# Designing an antibody Fv against HigA

The target is the addiction module antidote protein HigA, from Pseudomonadota.

Target sequence: MKNLEALHPGMVLKTMFLEPLKLSVYRVAKDIHVPQTRLSQIIAGERAITPDTALRLSKYFGLEEIFWLELQAVYDLAKQKALMKEELDAIQPFQPKNL

Starting Fv, numbered sequentially along each chain: VH: DVQLQESGPSLVKPSQTLSLTCSVTGDSVSEGQWSWIRKFPGNRLEYMGYVFNEDYTNYNPSLKSRISITRDTSKNQYYLDLNSVTTEDTATYYCANLLRYYWGQGTLVTVSA VL: DIVLTQSPATLSVTPGNSVSLSCRASQSVGHLLHWYQQKSHESPRLLIKFASIRNSGIPSRFSGSGSGTDFTLSINSVETEDFGMYFCQQLSLDDTTFGGGTKLEIK

Predicted structure:
């Protein structure tokens, strides 16, 4: 846990909200009107938080609407950069003088 | 637009209870986490606690024996009570929603004999 | 408690120059770190969310980086309006904490 550079948003949902508030996945899923499997997959790190789920969770916990999408974006970019560093390094920035 | 405004005394004597009110407009205190933060002389910020849905509260352990945060949803206000103050409680007190990024303007409270 | 250590405590800079401010966490917070600016007699102003996302309305000269335990706020080409206090905050439902701050002042 201490050495995870990029925490999946589902882990944040679990450790920052569900565990401190003693909420079950079942109760949250029921209260925000989504299938329990959607939240279970998110918490397991198997599913991204999409805009629909993000809005429901932000309403439920009283967060800024973009909270989960920004957290998801930070995670996705960190993961993708690690996977494709050499490919990114091979891309030359646009150079207007070559027009 | 959401506004938070602190009100209460600017001077409190040692051993008394410091009581502050946060008035909220543009959002409802019935939902979300409504916090108190203080800034000491020397600019150190300290999270004090919050009140949440169903009057759930969380308090900084260093204050737990002295602090109470409550709300009145009909007035759209929430409150800080800090018991048994000392001169070390002199600070600027802010109400805030730290997860929606709203802050009040802050109110200086001086604890002095 | 997660302790956030900010350095330097004071940073003197000539306007137009660039600076970097450090925040180190006593244990990993992942990307759950925000940066605030606070000028005298004002409330804190959110600059950077989740270590690297600029808040709406924040000038592009501000940027954040880092994850885990080591975080940096960078200000490219400091302007006179940028002088003041800067705080990092780690997000926790039960235990949010702030760094001790860095004072950015004119050289």
């Amino acid at each position: 846990m201490k050495n995870l550079e990029a925490l999946h948003p589902g882990m944040v949902l679990k450790t920052m909200f569900l565990e401190p508030l003693k909420l079950s996945v079942y109760r949250v899923a029921k209260d925000i009107h989504v299938p329990q499997t959607r939240l279970s997959q998110i918490i397991a790190g198997e599913r991204a938080i999409t805009p629909d789920t993000a809005l429901r969770l932000s309403k439920y916990f009283g967060l800024e609407e973009i909270f989960w999408l920004e957290l998801q974006a930070v995670y996705d970019l960190a993961k993708q950069k690690a996977l494709m560093k050499e490919e990114l390094d091979a891309i030359q920035p646009f150079q207007p003088k070559n027009l | 637009d959401v506004q938070l405004q602190e009100s209460g005394p600017s001077l409190v004597k040692p051993s008394q209870t410091l009581s502050l009110t946060c008035s909220v407009t543009g959002d409802s205190v019935s939902e979300g986490q409504w916090s108190w933060i203080r800034k000491f002389p020397g600019n150190r910020l300290e999270y004090m606690g919050y009140v949440f849905n169903e009057d759930y509260t969380n308090y900084n352990p260093s204050l737990k024996s002295r602090i109470s945060i409550t709300r009145d949803t009909s007035k759209n206000q929430y409150y800080l009570d800090l018991n048994s103050v000392t001169t070390e409680d002199t600070a600027t007190y802010y109400c805030a929603n730290l997860l929606r990024y709203y802050w009040g303007q802050g109110t200086l409270v001086t604890v002095s004999a | 408690d997660i302790v956030l250590t900010q350095s330097p405590a004071t940073l003197s800079v000539t306007p137009g120059n660039s600076v970097s401010l450090s925040c180190r966490a006593s244990q990993s917070v992942g990307h759950l770190l925000h940066w605030y600016q606070q000028k005298s007699h004002e409330s804190p102003r959110l600059l950077i969310k989740f270590a690297s996302i600029r808040n709406s309305g924040i000038p592009s000269r501000f940027s954040g980086s880092g994850s885990g335990t080591d975080f940096t706020l960078s200000i490219n080409s400091v302007e006179t309006e940028d002088f003041g206090m800067y705080f990092c905050q780690q997000l926790s439902l039960d235990d949010t904490t702030f760094g001790g701050g860095t004072k950015l002042e004119i050289k």

All structures and outcomes here are computed predictions, not laboratory measurements.

## Variant 1

Q: What happens when VH Tyr56Ile and VL Phe50Asn enter the starting design?

A: Predicted affinity falls. VH Tyr56 rests against target Leu21, whereas isoleucine finds no lasting partner. VL Phe50 covers target Phe67, Glu70 and Leu71, but the small, polar asparagine keeps only Leu71. Losing either ring could be responsible. The starting design remains the baseline.

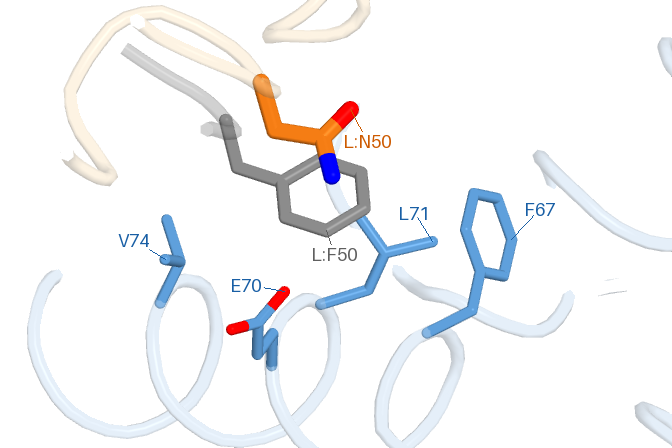
VL Phe50Asn near target Phe67, Glu70 and Leu71, with the old side chain gray, the new one orange and target residues blue. Only one of the repeated predictions is pictured each time, with dashes for its possible hydrogen bonds; the discussion ignores those that don't recur across predictions.

## Variant 2

Q: How does VH Arg100Tyr fare alongside VL Gly30Asp?

A: The pair is predicted to bind more weakly and is dropped. VH Tyr100 keeps arginine's packing on target Gly62 and Leu63, adding a hydrogen bond to the Gly62 backbone. VL Asp30 meets target Leu4, which glycine only grazes. However, the binder shifts, and its contacts rearrange, including around target Glu64 and Val74. Neither swap can be singled out.

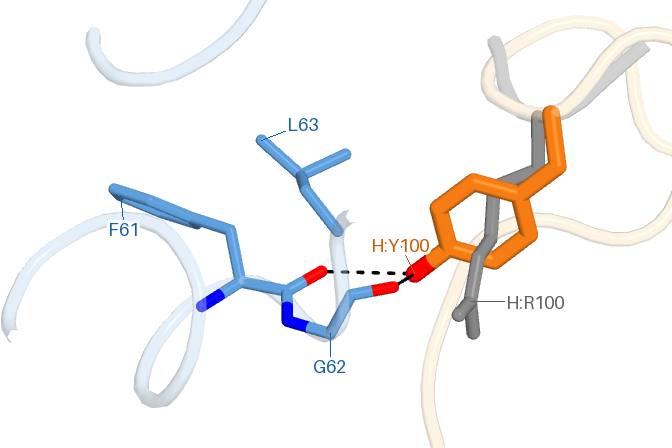
VH Arg100Tyr beside target Phe61, Gly62 and Leu63, with the old binder overlaid on the new pose.

## Variant 3

Q: What does VL Gly30Tyr do alone?

A: Predicted affinity rises. Glycine, lacking a side chain, hardly reaches the target's N-terminal loop. Tyrosine lies against Glu5 and Leu7 there, and neighboring VL His31 also gains target Leu7. The ring probably covers previously unused surface. This becomes the baseline.

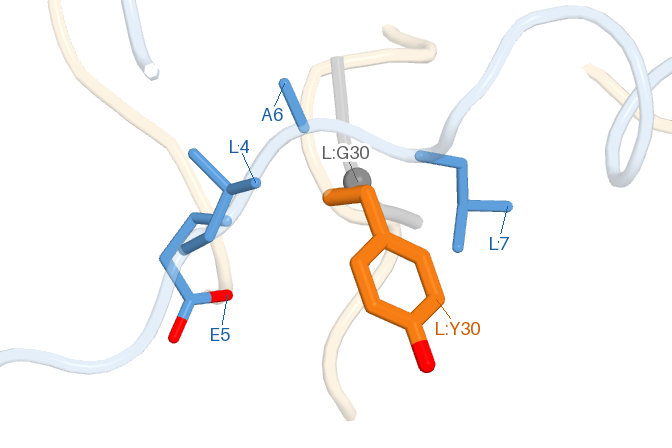
VL Gly30Tyr beside target Leu4, Glu5, Ala6 and Leu7.

## Variant 4

Q: What follows from combining VL Lys49Tyr and VL Asp94Phe?

A: The variant is predicted to bind far more weakly and is discarded. In the baseline, framework residue VL Lys49 forms salt bridges with target Glu64 and Glu70, while VL Asp94 only brushes target Pro20. The variant cannot be placed reliably, so its contacts are unknown. Losing the positive charge is a plausible cause, but the swaps are not separated.

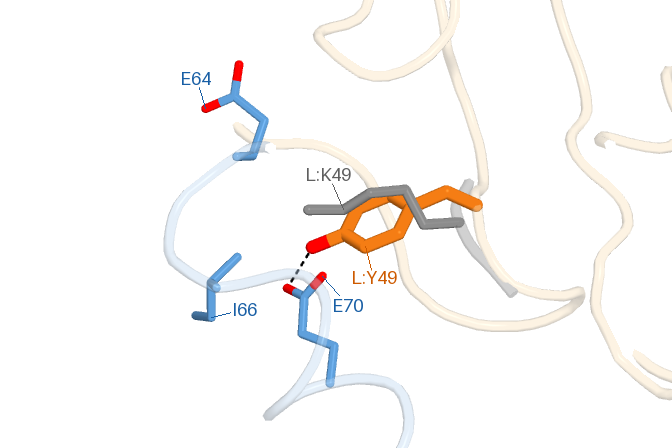
VL Lys49Tyr with target Glu64, Ile66 and Glu70.

## Variant 5

Q: What is the effect of VL Lys49Gln?

A: Predicted affinity falls sharply. Glutamine is long and polar but uncharged: both salt bridges disappear, leaving a faint touch on target Glu70. This acidic spot appears to favor a positive charge, and the baseline keeps lysine.

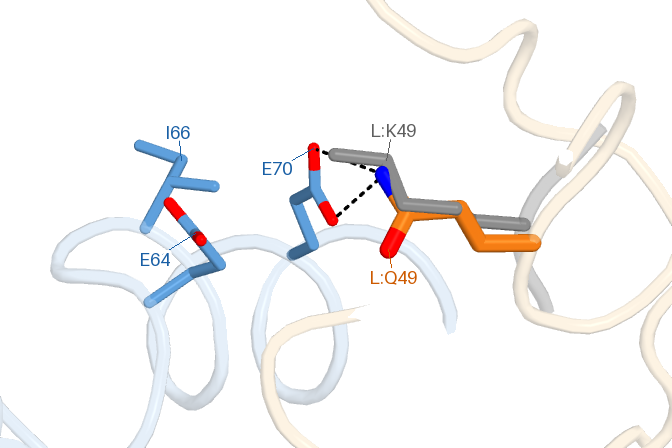
VL Lys49Gln with target Glu64, Ile66 and Glu70.

## Variant 6

Q: How does the design respond to VH Leu99Ile?

A: It is predicted to bind much more weakly, so leucine stays. This CDR-H3 residue keeps target Leu63 but trades Phe17 for Phe67. VH Glu31 loses its salt bridge to target Lys59, although VH Glu54 gains one to target Arg27, and VL Leu93 leaves target Phe17 and Leu21. Isoleucine's branching next to the backbone may unsettle the wider fit.

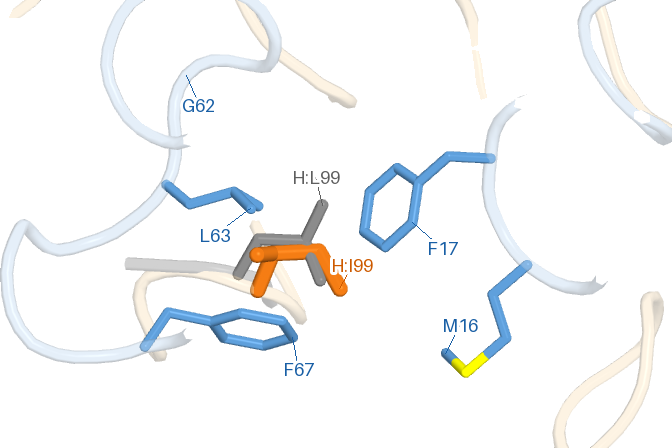
VH Leu99Ile among target Met16, Phe17, Leu63 and Phe67.

## Variant 7

Q: Where does VL Lys49Ser leave the design?

A: Predicted affinity falls, and the baseline holds. Serine offers a hydrogen bond to target Glu70 in place of lysine's two salt bridges. That bond may explain why the loss is milder than with glutamine, yet neither neutral residue matches lysine.

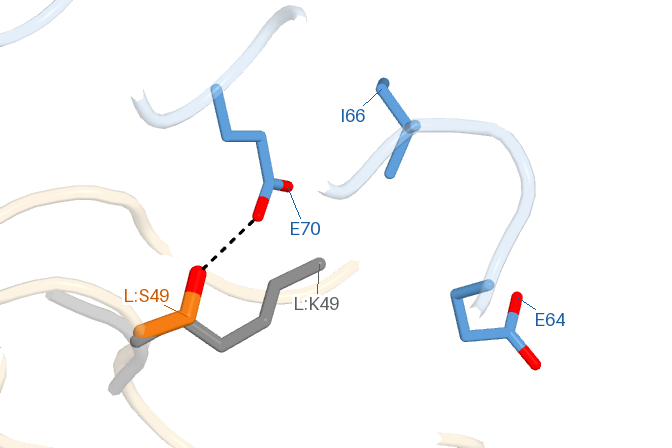
VL Lys49Ser with target Glu64, Ile66 and Glu70.

## Variant 8

Q: What comes of VH Leu99Lys?

A: Binding is predicted to weaken. Leucine touches target Phe17 and Leu63, while lysine retains only Leu63. A charged tip probably suits these hydrophobic neighbors poorly. The swap is not kept.

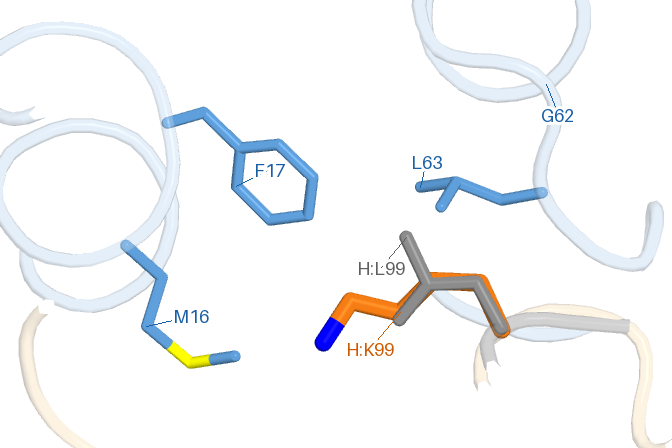
VH Leu99Lys near target Met16, Phe17 and Leu63.

## Variant 9

Q: How does VL Phe50Lys compare with the baseline?

A: It is predicted to bind more weakly and is set aside. Lysine preserves the packing on target Phe67, Glu70 and Leu71 and adds salt bridges to Glu64 and Glu70. VL Lys49 already pairs with those acids, so a second charge may not repay losing the ring. Elsewhere, VL Tyr30 moves from target Leu7 toward Met11, Thr15 and Met16, and contacts with target Leu21 and Val74 loosen.

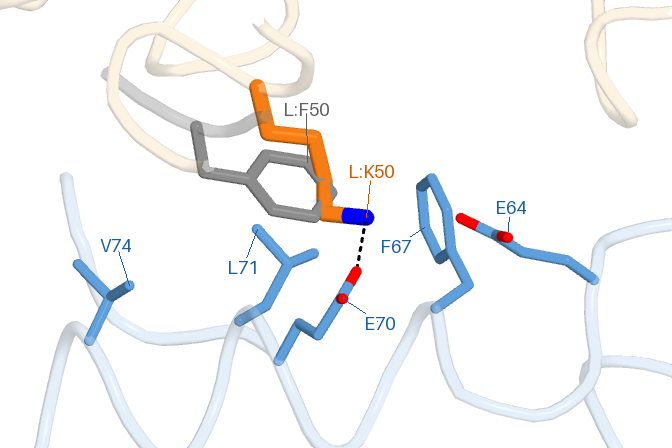
VL Phe50Lys beside target Glu64, Phe67, Glu70 and Leu71.

## Variant 10

Q: What changes with VL His31Gln?

A: The design is predicted to bind more tightly. Histidine sits against target Ala6, Leu7 and Val74. Glutamine keeps Ala6 and Val74, reaches Leu71 and hydrogen-bonds to the Leu7 backbone. Its flexible amide seems well placed to link the target's loop and helix. It joins VL Tyr30 in the baseline.

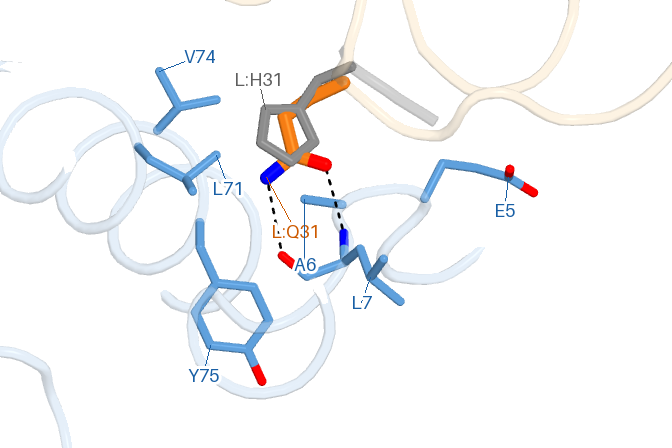
VL His31Gln among target Ala6, Leu7, Leu71 and Val74.

## Variant 11

Q: What happens when VH Leu99Lys accompanies VL Leu32Phe?

A: Predicted affinity falls steeply, and both are dropped. VH Lys99 keeps target Leu63 but loses leucine's backbone hydrogen bond with target Glu64. VL Phe32 spreads from target Val12 onto Leu7 and Met16, while VL Gln31 loses target Leu71. Lysine alone costs less on an earlier baseline, so crowding by phenylalanine may contribute, though this is uncertain.

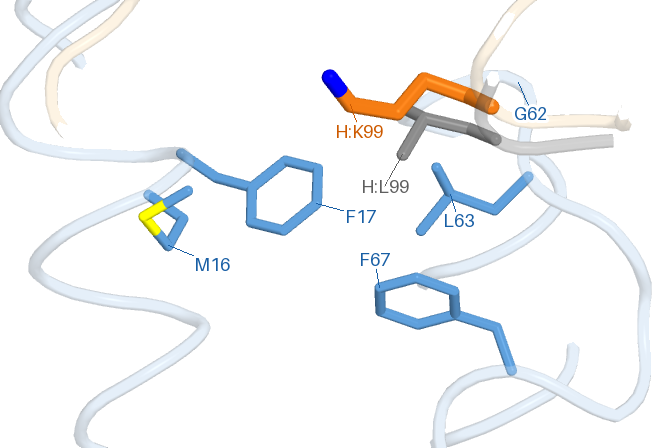
VH Leu99Lys near target Met16, Phe17, Leu63 and Phe67.

## Variant 12

Q: What does VL Leu93Gln bring?

A: Predicted affinity is essentially unchanged. Leucine touches target Met16, whereas glutamine has no consistent contact, suggesting that this packing contributes little here. The baseline retains leucine.

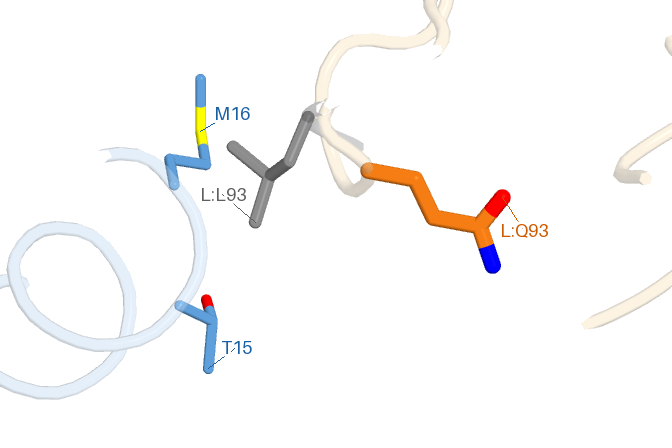
VL Leu93Gln near target Thr15 and Met16.

## Variant 13

Q: How do VH Leu99Phe and VL Ile53Val perform together?

A: Predicted affinity rises, and both enter the baseline. VH Phe99 keeps target Leu63 and the backbone hydrogen bond with Glu64, while adding Met16, Phe17 and Phe67. The shorter VL Val53 keeps target Glu70 but gives up Val74. An aromatic ring filling the hydrophobic patch is an attractive explanation, but neither swap is tested alone.

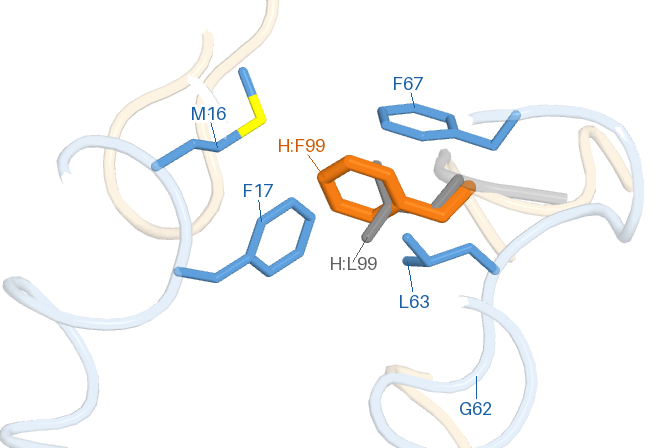
VH Leu99Phe among target Met16, Phe17, Leu63 and Phe67.

## Variant 14

Q: What is the result of VL Tyr30Trp?

A: The variant is predicted to bind about as tightly as the baseline. Both side chains lie on target Glu5, Ala6 and Leu7, so the larger ring system apparently finds nothing more to cover. Tyrosine stays.

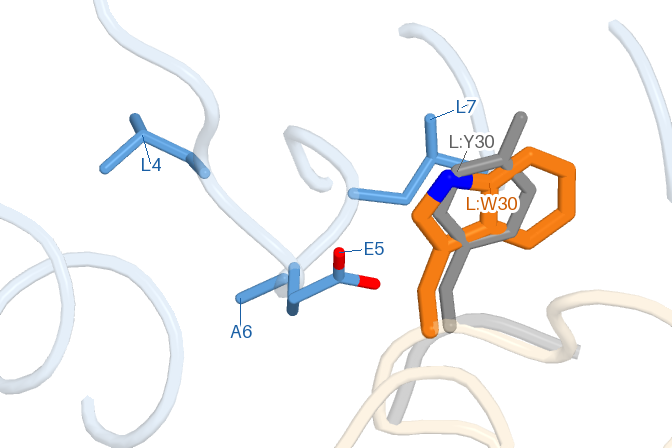
VL Tyr30Trp beside target Glu5, Ala6 and Leu7.

## Variant 15

Q: How does VL Gln31Lys affect the design?

A: Predicted affinity drops heavily, so glutamine remains. Lysine keeps only target Val74, losing Ala6, Leu71 and the hydrogen bond to the Leu7 backbone. VH Phe99, VL Tyr30 and VL Val53 also shed packing. This largely nonpolar site seems to suit a neutral amide better than a charge.

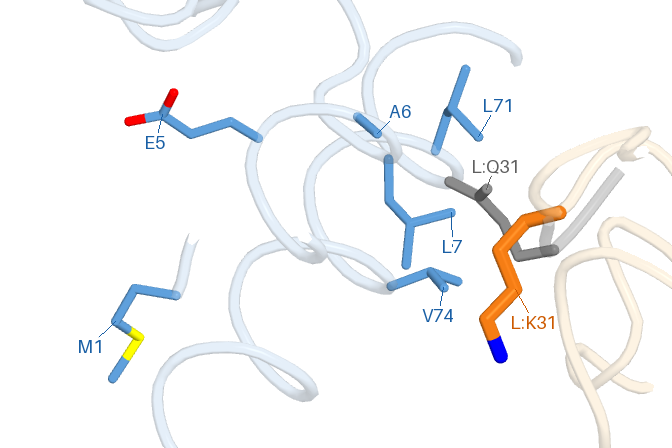
VL Gln31Lys near target Ala6, Leu7, Leu71 and Val74.

## Variant 16

Q: What does VH Gln33Tyr do?

A: Predicted affinity holds roughly level. Glutamine's hydrogen bond to the backbone of target Phe61 gives way to tyrosine packing on target Leu63. The two interactions may be of similar value, and the baseline is unchanged.

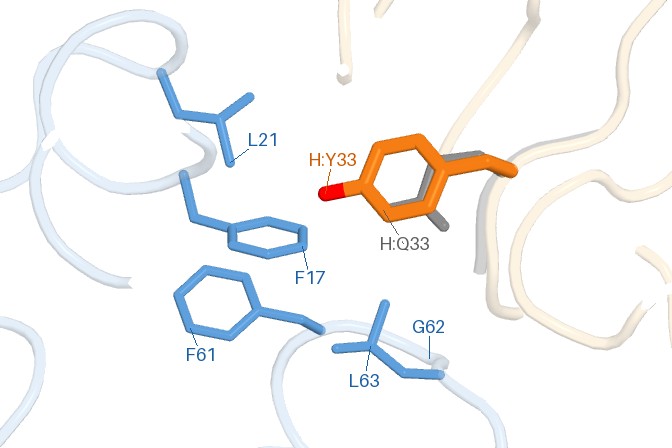
VH Gln33Tyr beside target Phe61, Gly62 and Leu63.

## The final design

The best design is variant 13, carrying VH Leu99Phe with VL Gly30Tyr, His31Gln and Ile53Val. It is predicted to bind far more tightly than the starting Fv, and its interface is modelled with confidence.

Final sequence: VH: DVQLQESGPSLVKPSQTLSLTCSVTGDSVSEGQWSWIRKFPGNRLEYMGYVFNEDYTNYNPSLKSRISITRDTSKNQYYLDLNSVTTEDTATYYCANLFRYYWGQGTLVTVSA VL: DIVLTQSPATLSVTPGNSVSLSCRASQSVYQLLHWYQQKSHESPRLLIKFASVRNSGIPSRFSGSGSGTDFTLSINSVETEDFGMYFCQQLSLDDTTFGGGTKLEIK

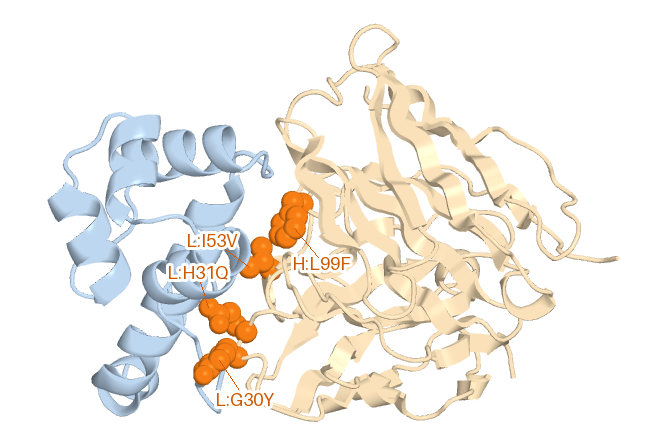
The final complex, with the target pale blue, the binder pale orange and side chains that differ from the start as orange spheres.

## What this target wants from a binder

The predictions favor a positive charge at VL 49, facing target Glu64 and Glu70, and an aromatic ring at VL 50, across target Phe67 and Leu71. Along the target's N-terminal loop, they favor tyrosine or tryptophan at VL 30 and glutamine at VL 31, bonded to the Leu7 backbone.

The target's patch of Met16, Phe17, Leu63 and Phe67 appears to want a well-shaped hydrophobic residue at VH 99. The best design uses phenylalanine, tested only with VL Val53. VL 93 and VH 33 each tolerate the alternative tried.

The predictions argue against neutral residues at VL 49, isoleucine at VH 99, and lysine at VH 99, VL 31 or VL 50. Extra contacts, even salt bridges, need not raise predicted affinity when the surrounding fit changes.